The target is the DUF6922 domain-containing protein from Treponema.

Target sequence: MFFADYETHKKEQISQSILWEYDTKAPDWDWNIMSKIVVARVLEYGRPEDYYAMFQLYGGFERVKNIVVQIPHLSPKELNWSCLLFDLKKEDFLCCKRTLSRKLHLNC

Starting nanobody, numbered sequentially rather than by an antibody scheme: QLQLVESGGGLVQAGGSMRLSCAASGSFRFSVDGWHRQAPGKQRELVAAIFLETTKYDDSVKGRFTISRDNTKNTVYLQMNSLKVEDTAVYYCARLEWDYGMKFYWGQGTQVTVSS

Structure prediction before any mutation:
């Protein structure tokens, strides 16, 4: 499993630079409510420290995997990477199930 | 502009061994490196991937193939042992980099033919 040592990486924080349009220090910011956006940004722009921070923040590999499959939109690149990282198939993703209902082709 | 160059393919008898190399241009970067293969009439499939010190293998090659990386040469290797006729394919090296968005890079491919 990539990033299997995340439990020893407790100092890393999600980089503000990948959440540039959000004020994550604002009183109304909630990391749990925003989890799909944060995880999507780590998948799109994250560095190793962002992945470690993501797994720590959201409670490990299996919990993050469950967030990932619910992301409403992933590009083909992000989708392929997510399948490799989490040992998933495209059919496991909610966004791909919606696309299937229209024309039998899988692009989120 | 990153370039990936495969070498080491060719003809080998079943049960034999072969080592593929993939040299990347430029300096070392944060990346996932891997090997894919495409047999005639089939889709390109992942064979092996390496990220940092973690490796992943397709079930069909586990215990026979070993992926490794030499950071000083910016080169990724695939050691293929106990080769089978069904391993016959064009083998492509690939790199996924996270640098201002995700970028996928593919080599040109190298033919591996396993004869009985």
């Amino acid at each position: 499993m990539f990033f299997a040592d995340y439990e020893t990486h407790k100092k890393e924080q999600i980089s503000q630079s990948i959440l540039w349009e959000y004020d994550t220090k604002a009183p109304d910011w909630d990391w749990n409510i925003m989890s799909k956006i944060v995880v999507a940004r780590v998948l799109e722009y994250g560095r190793p420290e962002d992945y470690y921070a993501m797994f720590q923040l959201y409670g490990g590999f299996e919990r993050v995997k469950n967030i990932v499959v619910q992301i409403p939109h992933l590009s083909p690149k992000e989708l392929n990477w997510s399948c490799l990282l989490f040992d998933l198939k495209k059919e496991d993703f909610l966004c791909c199930k919606r696309t299937l209902s229209r024309k039998l082709h899988l692009n989120c | 502009q990153l370039q990936l160059v495969e070498s080491g393919g060719g003809l080998v008898q079943a049960g034999g061994s072969m080592r593929l190399s993939c040299a990347a241009s430029g300096s070392f970067r944060f990346s996932v490196d891997g090997w894919h293969r495409q047999a005639p009439g089939k889709q390109r499939e992942l064979v092996a991937a390496i990220f940092l010190e973690t490796t992943k293998y397709d079930d069909s090659v586990k215990g026979r193939f070993t992926i490794s990386r030499d950071n000083t040469k910016n080169t990724v290797y695939l050691q293929m042992n106990s080769l089978k006729v069904e391993d016959t394919a064009v083998y492509y090296c690939a790199r996924l980099e996270w640098d201002y968005g995700m970028k996928f890079y593919w080599g040109q491919g190298t033919q591996v033919t396993v004869s009985s």

All structures and binding effects here are computed rather than measured, so they may be mistaken.

T54L, in the nanobody's CDR2, is predicted to be damaging compared with the starting design. The threonine rests against M1 and F2 at the target's N-terminus, whereas the leucine mutant cannot be placed on the target with confidence. A small, partly polar side chain may suit this spot better, but there are no reliable new contacts to check that against. The starting design remains the current lead.

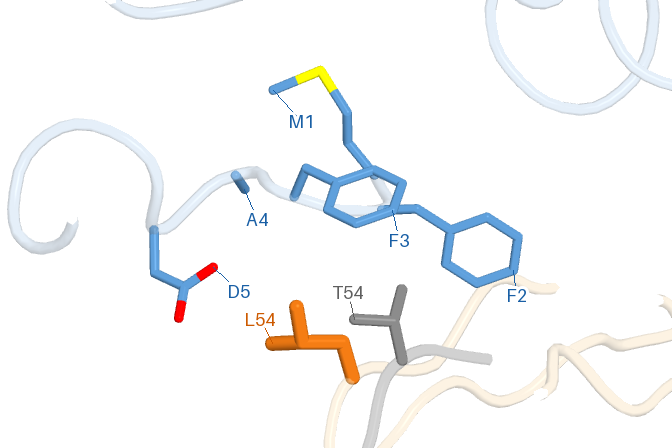
T54L beside target M1, F2 and F3, with the old side chain in gray, the new one in orange and target residues in blue. Dashes in these pictures mark polar contacts in a single prediction; a bond that most other predictions lack is treated as absent in the text.

M102L, in CDR3, is predicted to be strongly advantageous. Both residues make a backbone hydrogen bond to target K77 and lie against K77, E78 and W81 on a target helix, so the contacts alone don't explain the gain. Leucine is shorter and less flexible than methionine, and may fill the same space while giving up less freedom of movement. This mutant becomes the current lead.

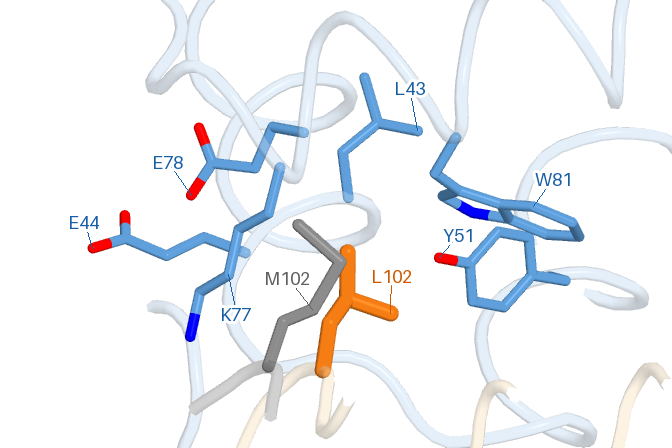
M102L with nearby target residues, including K77, E78 and W81.

For Y100R, also in CDR3, the prediction is a damaging effect. The tyrosine has no consistent contact with the target, and the arginine only grazes target Y45. The substitution thus adds a positive charge without a salt bridge to the target, and removes a ring that may help shape the loop. Y100 stays.

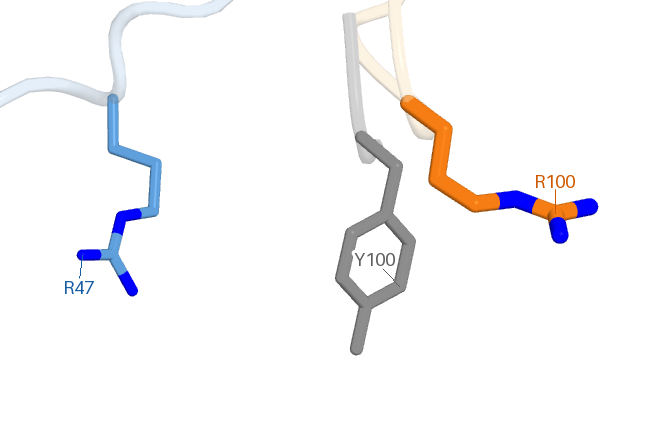
Y100R shown with target R47.

The CDR3 substitution K103N comes out as damaging in the prediction. Neither lysine nor asparagine holds a steady contact with the target. Elsewhere, binder W98 gains a hydrogen bond to the backbone of target G46, while binder L102 loses contact with target E78. That suggests an indirect effect through the way CDR3 sits, and the current lead keeps its lysine.

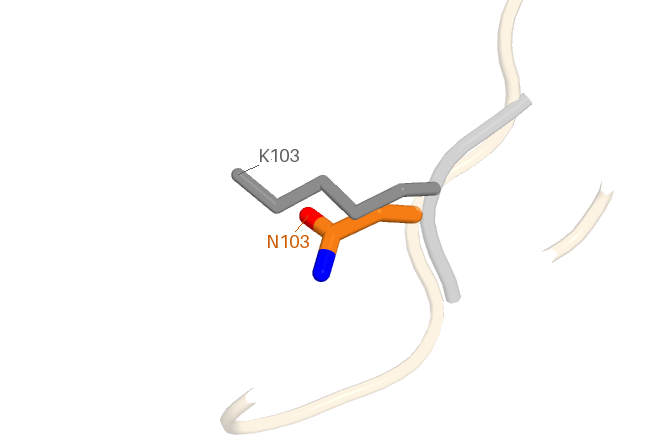
K103N, with no target residue close enough to be drawn.

Y100G is predicted to be damaging and is dropped. Glycine makes only a glancing contact with target Y45, where tyrosine has no steady partner, and binder W98 loses its contact with target P48. Since arginine and glycine both fare worse here, the tyrosine may support the conformation of CDR3 without gripping the target itself.

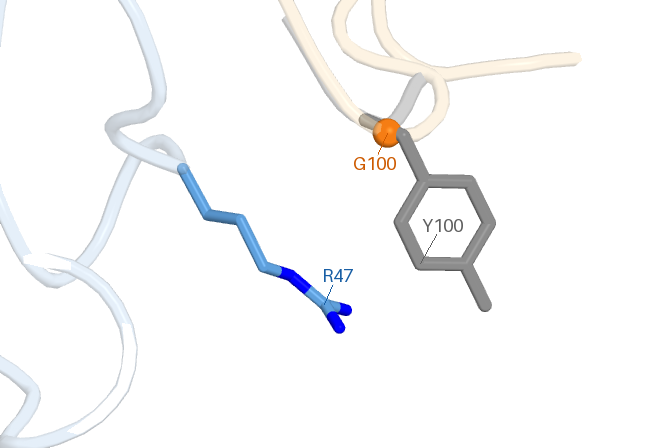
Y100G shown with target R47.

In CDR2, K56I is predicted to be severely damaging. The lysine lies against target F2, hydrogen bonds to the backbone of target L84 and L85, and forms a salt bridge with target D87. Isoleucine keeps only the F2 contact. The likely cost is the lost amino group, which suits both an acidic side chain and the backbone carbonyls near a helix end. A new hydrogen bond from binder W98 to the backbone of target G46 does not compensate, and K56 stays.

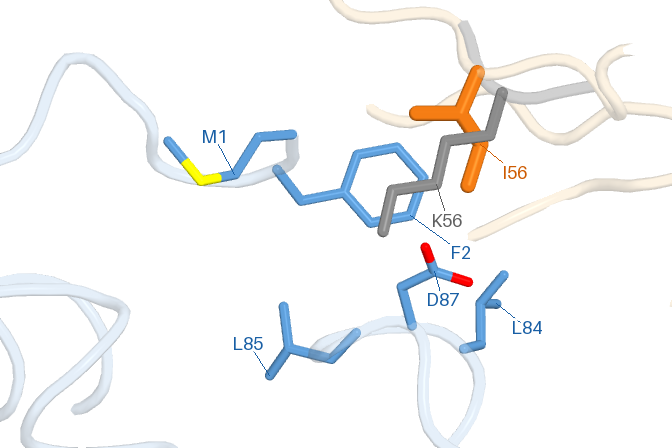
K56I among target M1, F2, L84, L85 and D87.

W98Y, in CDR3, is also heavily damaging to predicted binding. In the current lead, the tryptophan spans target F3, R47, P48, Y51 and W81, linking parts of the target that are far apart in sequence. With tyrosine, no reliable bound arrangement emerges. A single ring is probably too small to cover the same surface, so the tryptophan is retained.

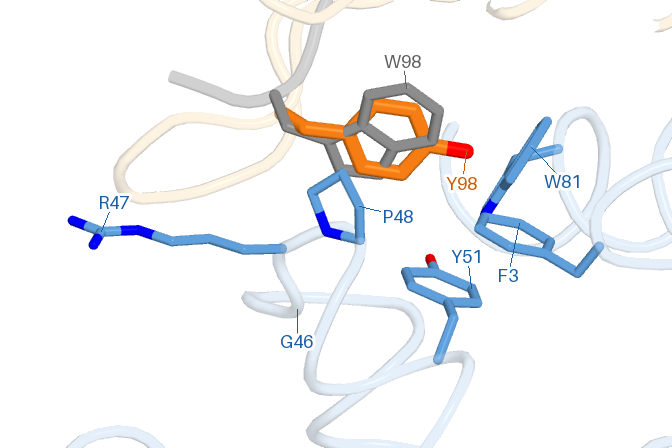
W98Y surrounded by target F3, G46, R47, P48, Y51 and W81.

L96I, near the start of CDR3, is predicted to be advantageous. Leucine and isoleucine both contact target W81, so there is no new partner to credit. The two are the same size, but isoleucine branches closer to the backbone, which may fit the target's ring better or steady the base of the loop. The current lead now carries L96I and M102L.

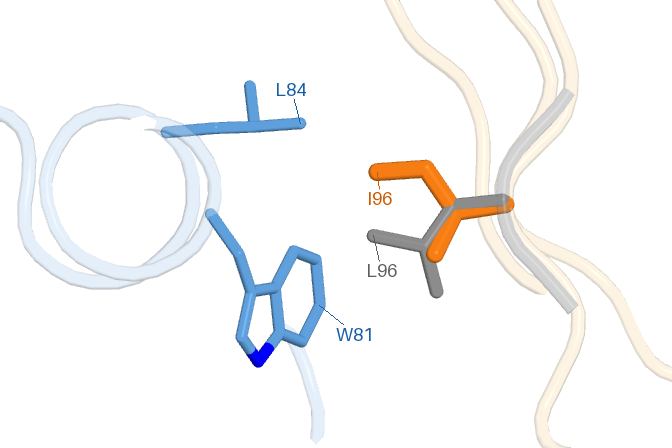
L96I next to target W81 and L84.

At the neighboring CDR3 position, E97T has an advantageous predicted effect. Neither glutamate nor threonine contacts the target steadily, but other binder residues gain: F30 regains its contact with target P48, framework residue L46 meets target L84, and W98 hydrogen bonds to target Y51. Replacing a long, charged side chain with a short, branched one may let the surrounding surface settle more closely. E97T joins the current lead.

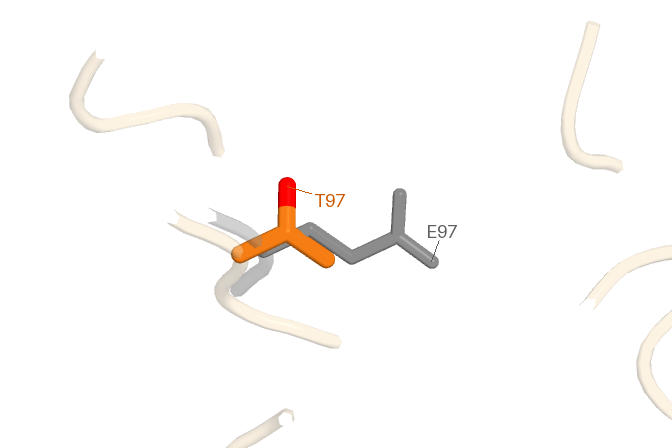
E97T, with no target residue near enough to appear.

I96W is predicted to be very damaging. The tryptophan keeps isoleucine's contact with target W81 and also reaches target L84, but binder F104 loses its contacts with target K77, N80 and W81. The large ring seems to crowd F104 away from the helix, so an extra contact at one position comes at the expense of another residue. I96 is kept.

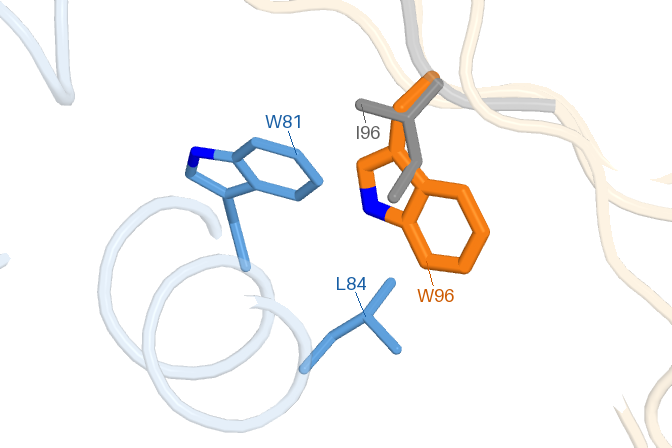
I96W next to target W81 and L84.

With L102F, the predicted effect is strongly damaging. Phenylalanine still touches target K77 and W81, but lacks leucine's contact with E78 and its backbone hydrogen bond to K77. Binder W98 loses target F3 and its hydrogen bond to Y51, gaining hydrogen bonds with target G46 and R47 instead, and binder F104 loses target N80. The rigid ring probably fits poorly and shifts the loop, so leucine stays.

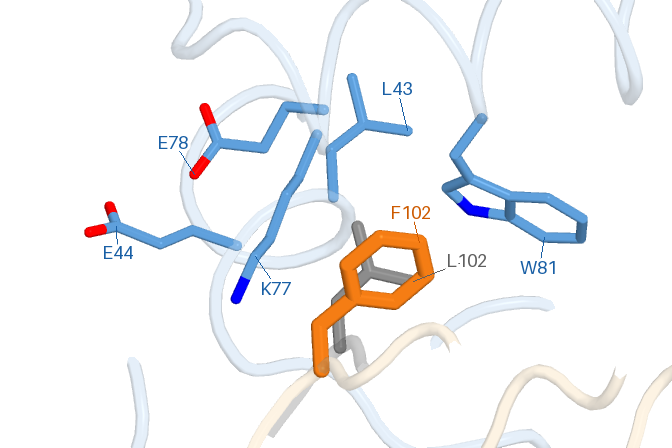
L102F among target L43, E44, K77, E78 and W81.

V32I, in CDR1, is predicted to be highly damaging. Both side chains contact target F2 and W81, and the losses appear in CDR3: binder W98 gives up its hydrogen bond to target Y51, L102 loses target E78, and F104 loses target N80. The site may be so snug that one added carbon disturbs the fit around it. The current lead keeps valine.

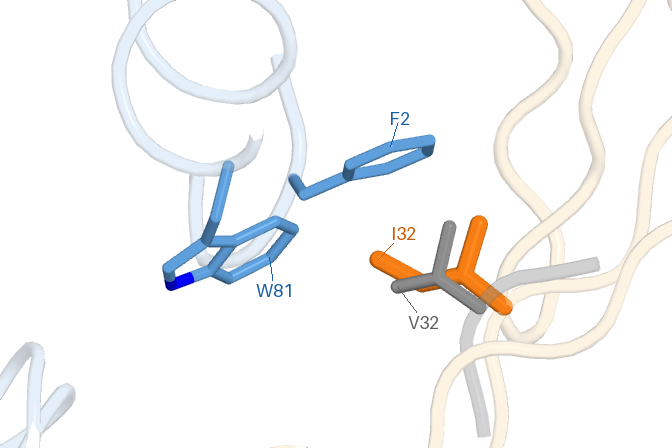
V32I with target F2 and W81.

K103N, now made on a lead containing I96 and T97, is predicted to be tolerated, with essentially no change. The lysine has no steady target contact, and the asparagine just brushes target K77. The same substitution is damaging in the earlier prediction, so its effect appears to depend on the rest of the loop. With no clear gain, it is not carried forward.

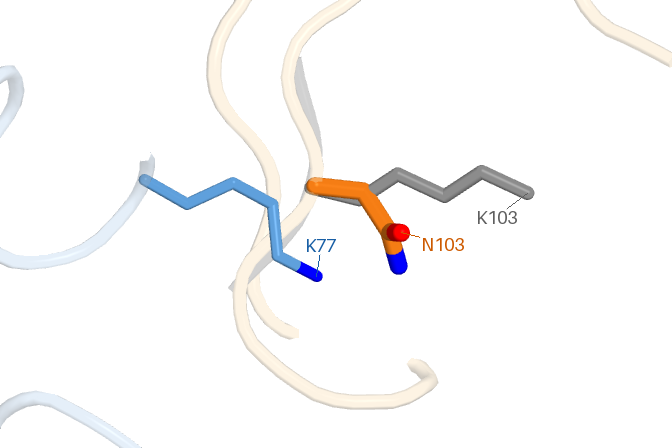
K103N shown with target K77.

The K56L mutant is predicted to suffer severe damage to binding. Leucine touches target M1 and F2 but cannot make lysine's hydrogen bonds to the backbone of target L84 and L85, or its salt bridge with D87. Binder W98 also loses target F3 and R47, although binder L102 gains a backbone-to-backbone hydrogen bond with target E44. As with isoleucine, hydrophobic contact seems a poor substitute for the charged tip, and K56 remains.

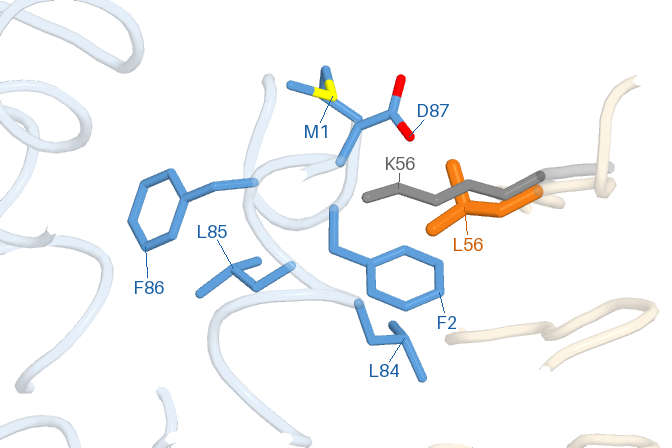
K56L near target M1, F2 and the stretch from L84 to D87.

I50F, in CDR2, is predicted to be markedly damaging. Isoleucine and phenylalanine each make only marginal contact with target F2, while binder W98 loses its contact with target F3. These changes hardly explain so large an effect. One possibility is that the ring disrupts the nanobody's own packing beneath CDR2. The current lead is unchanged.

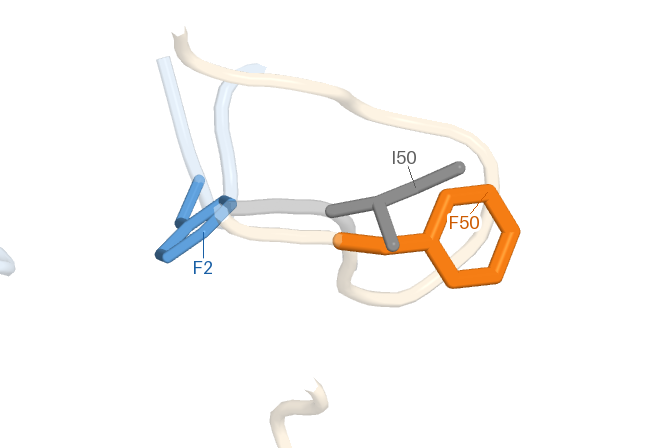
I50F beside target F2.

Predicted binding is badly damaged by F104S, in CDR3. The phenylalanine lies across target K77, N80 and W81, whereas serine makes no lasting target contact, and binder W98 again loses target F3. A small hydroxyl side chain presumably cannot cover this face of the helix as an aromatic ring does, so F104 stays.

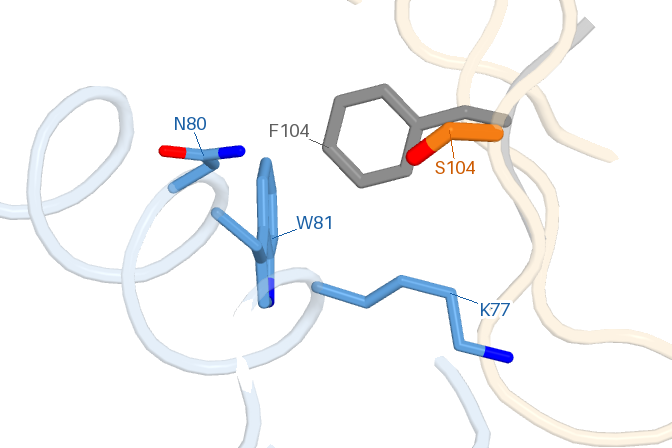
F104S facing target K77, N80 and W81.

I50W is predicted to be strongly damaging and is not kept. Like isoleucine, tryptophan only skims target F2, and the contact between binder W98 and target F3 disappears. Both aromatic substitutions here follow the same pattern, which suggests that extra bulk unsettles the binder without adding useful interface.

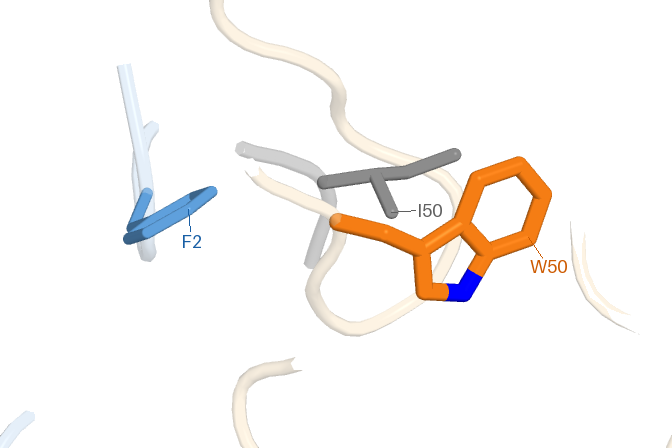
I50W beside target F2.

The best design overall combines L96I, E97T and M102L. It is predicted to bind far better than the starting nanobody, and its interface is modelled with confidence.

Final sequence: QLQLVESGGGLVQAGGSMRLSCAASGSFRFSVDGWHRQAPGKQRELVAAIFLETTKYDDSVKGRFTISRDNTKNTVYLQMNSLKVEDTAVYYCARITWDYGLKFYWGQGTQVTVSS

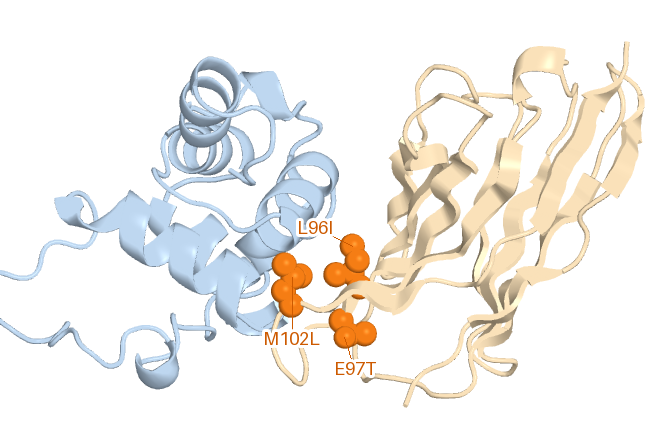
The final complex, with the target in pale blue, the binder in pale orange, and the side chains of I96, T97 and L102 as orange spheres.

For this target, the predictions favor a closely fitted, mostly hydrophobic surface over its N-terminal F2 and F3 and the helix bearing K77 and W81. Binder V32, I96, W98, L102 and F104 gather around target W81. Position 98 does best with tryptophan's broad ring system and position 104 with phenylalanine, while the others favor aliphatic side chains of a particular shape: valine at 32, isoleucine at 96 and leucine at 102. Binder A49, F51 and T54 cover the target's N-terminus, with threonine preferred to leucine at 54. Binder F30 and L46 add contacts with target P48 and L84, respectively.

The main polar anchor is binder K56, whose charged tip meets target D87 and the backbone of L84 and L85. Binder residues with little direct contact also matter in the predictions, which favor threonine over glutamate at 97, tyrosine at 100 and isoleucine at 50. They argue against hydrophobic replacements for K56, smaller side chains at 98 or 104, and added bulk at 32, 50, 96 or 102.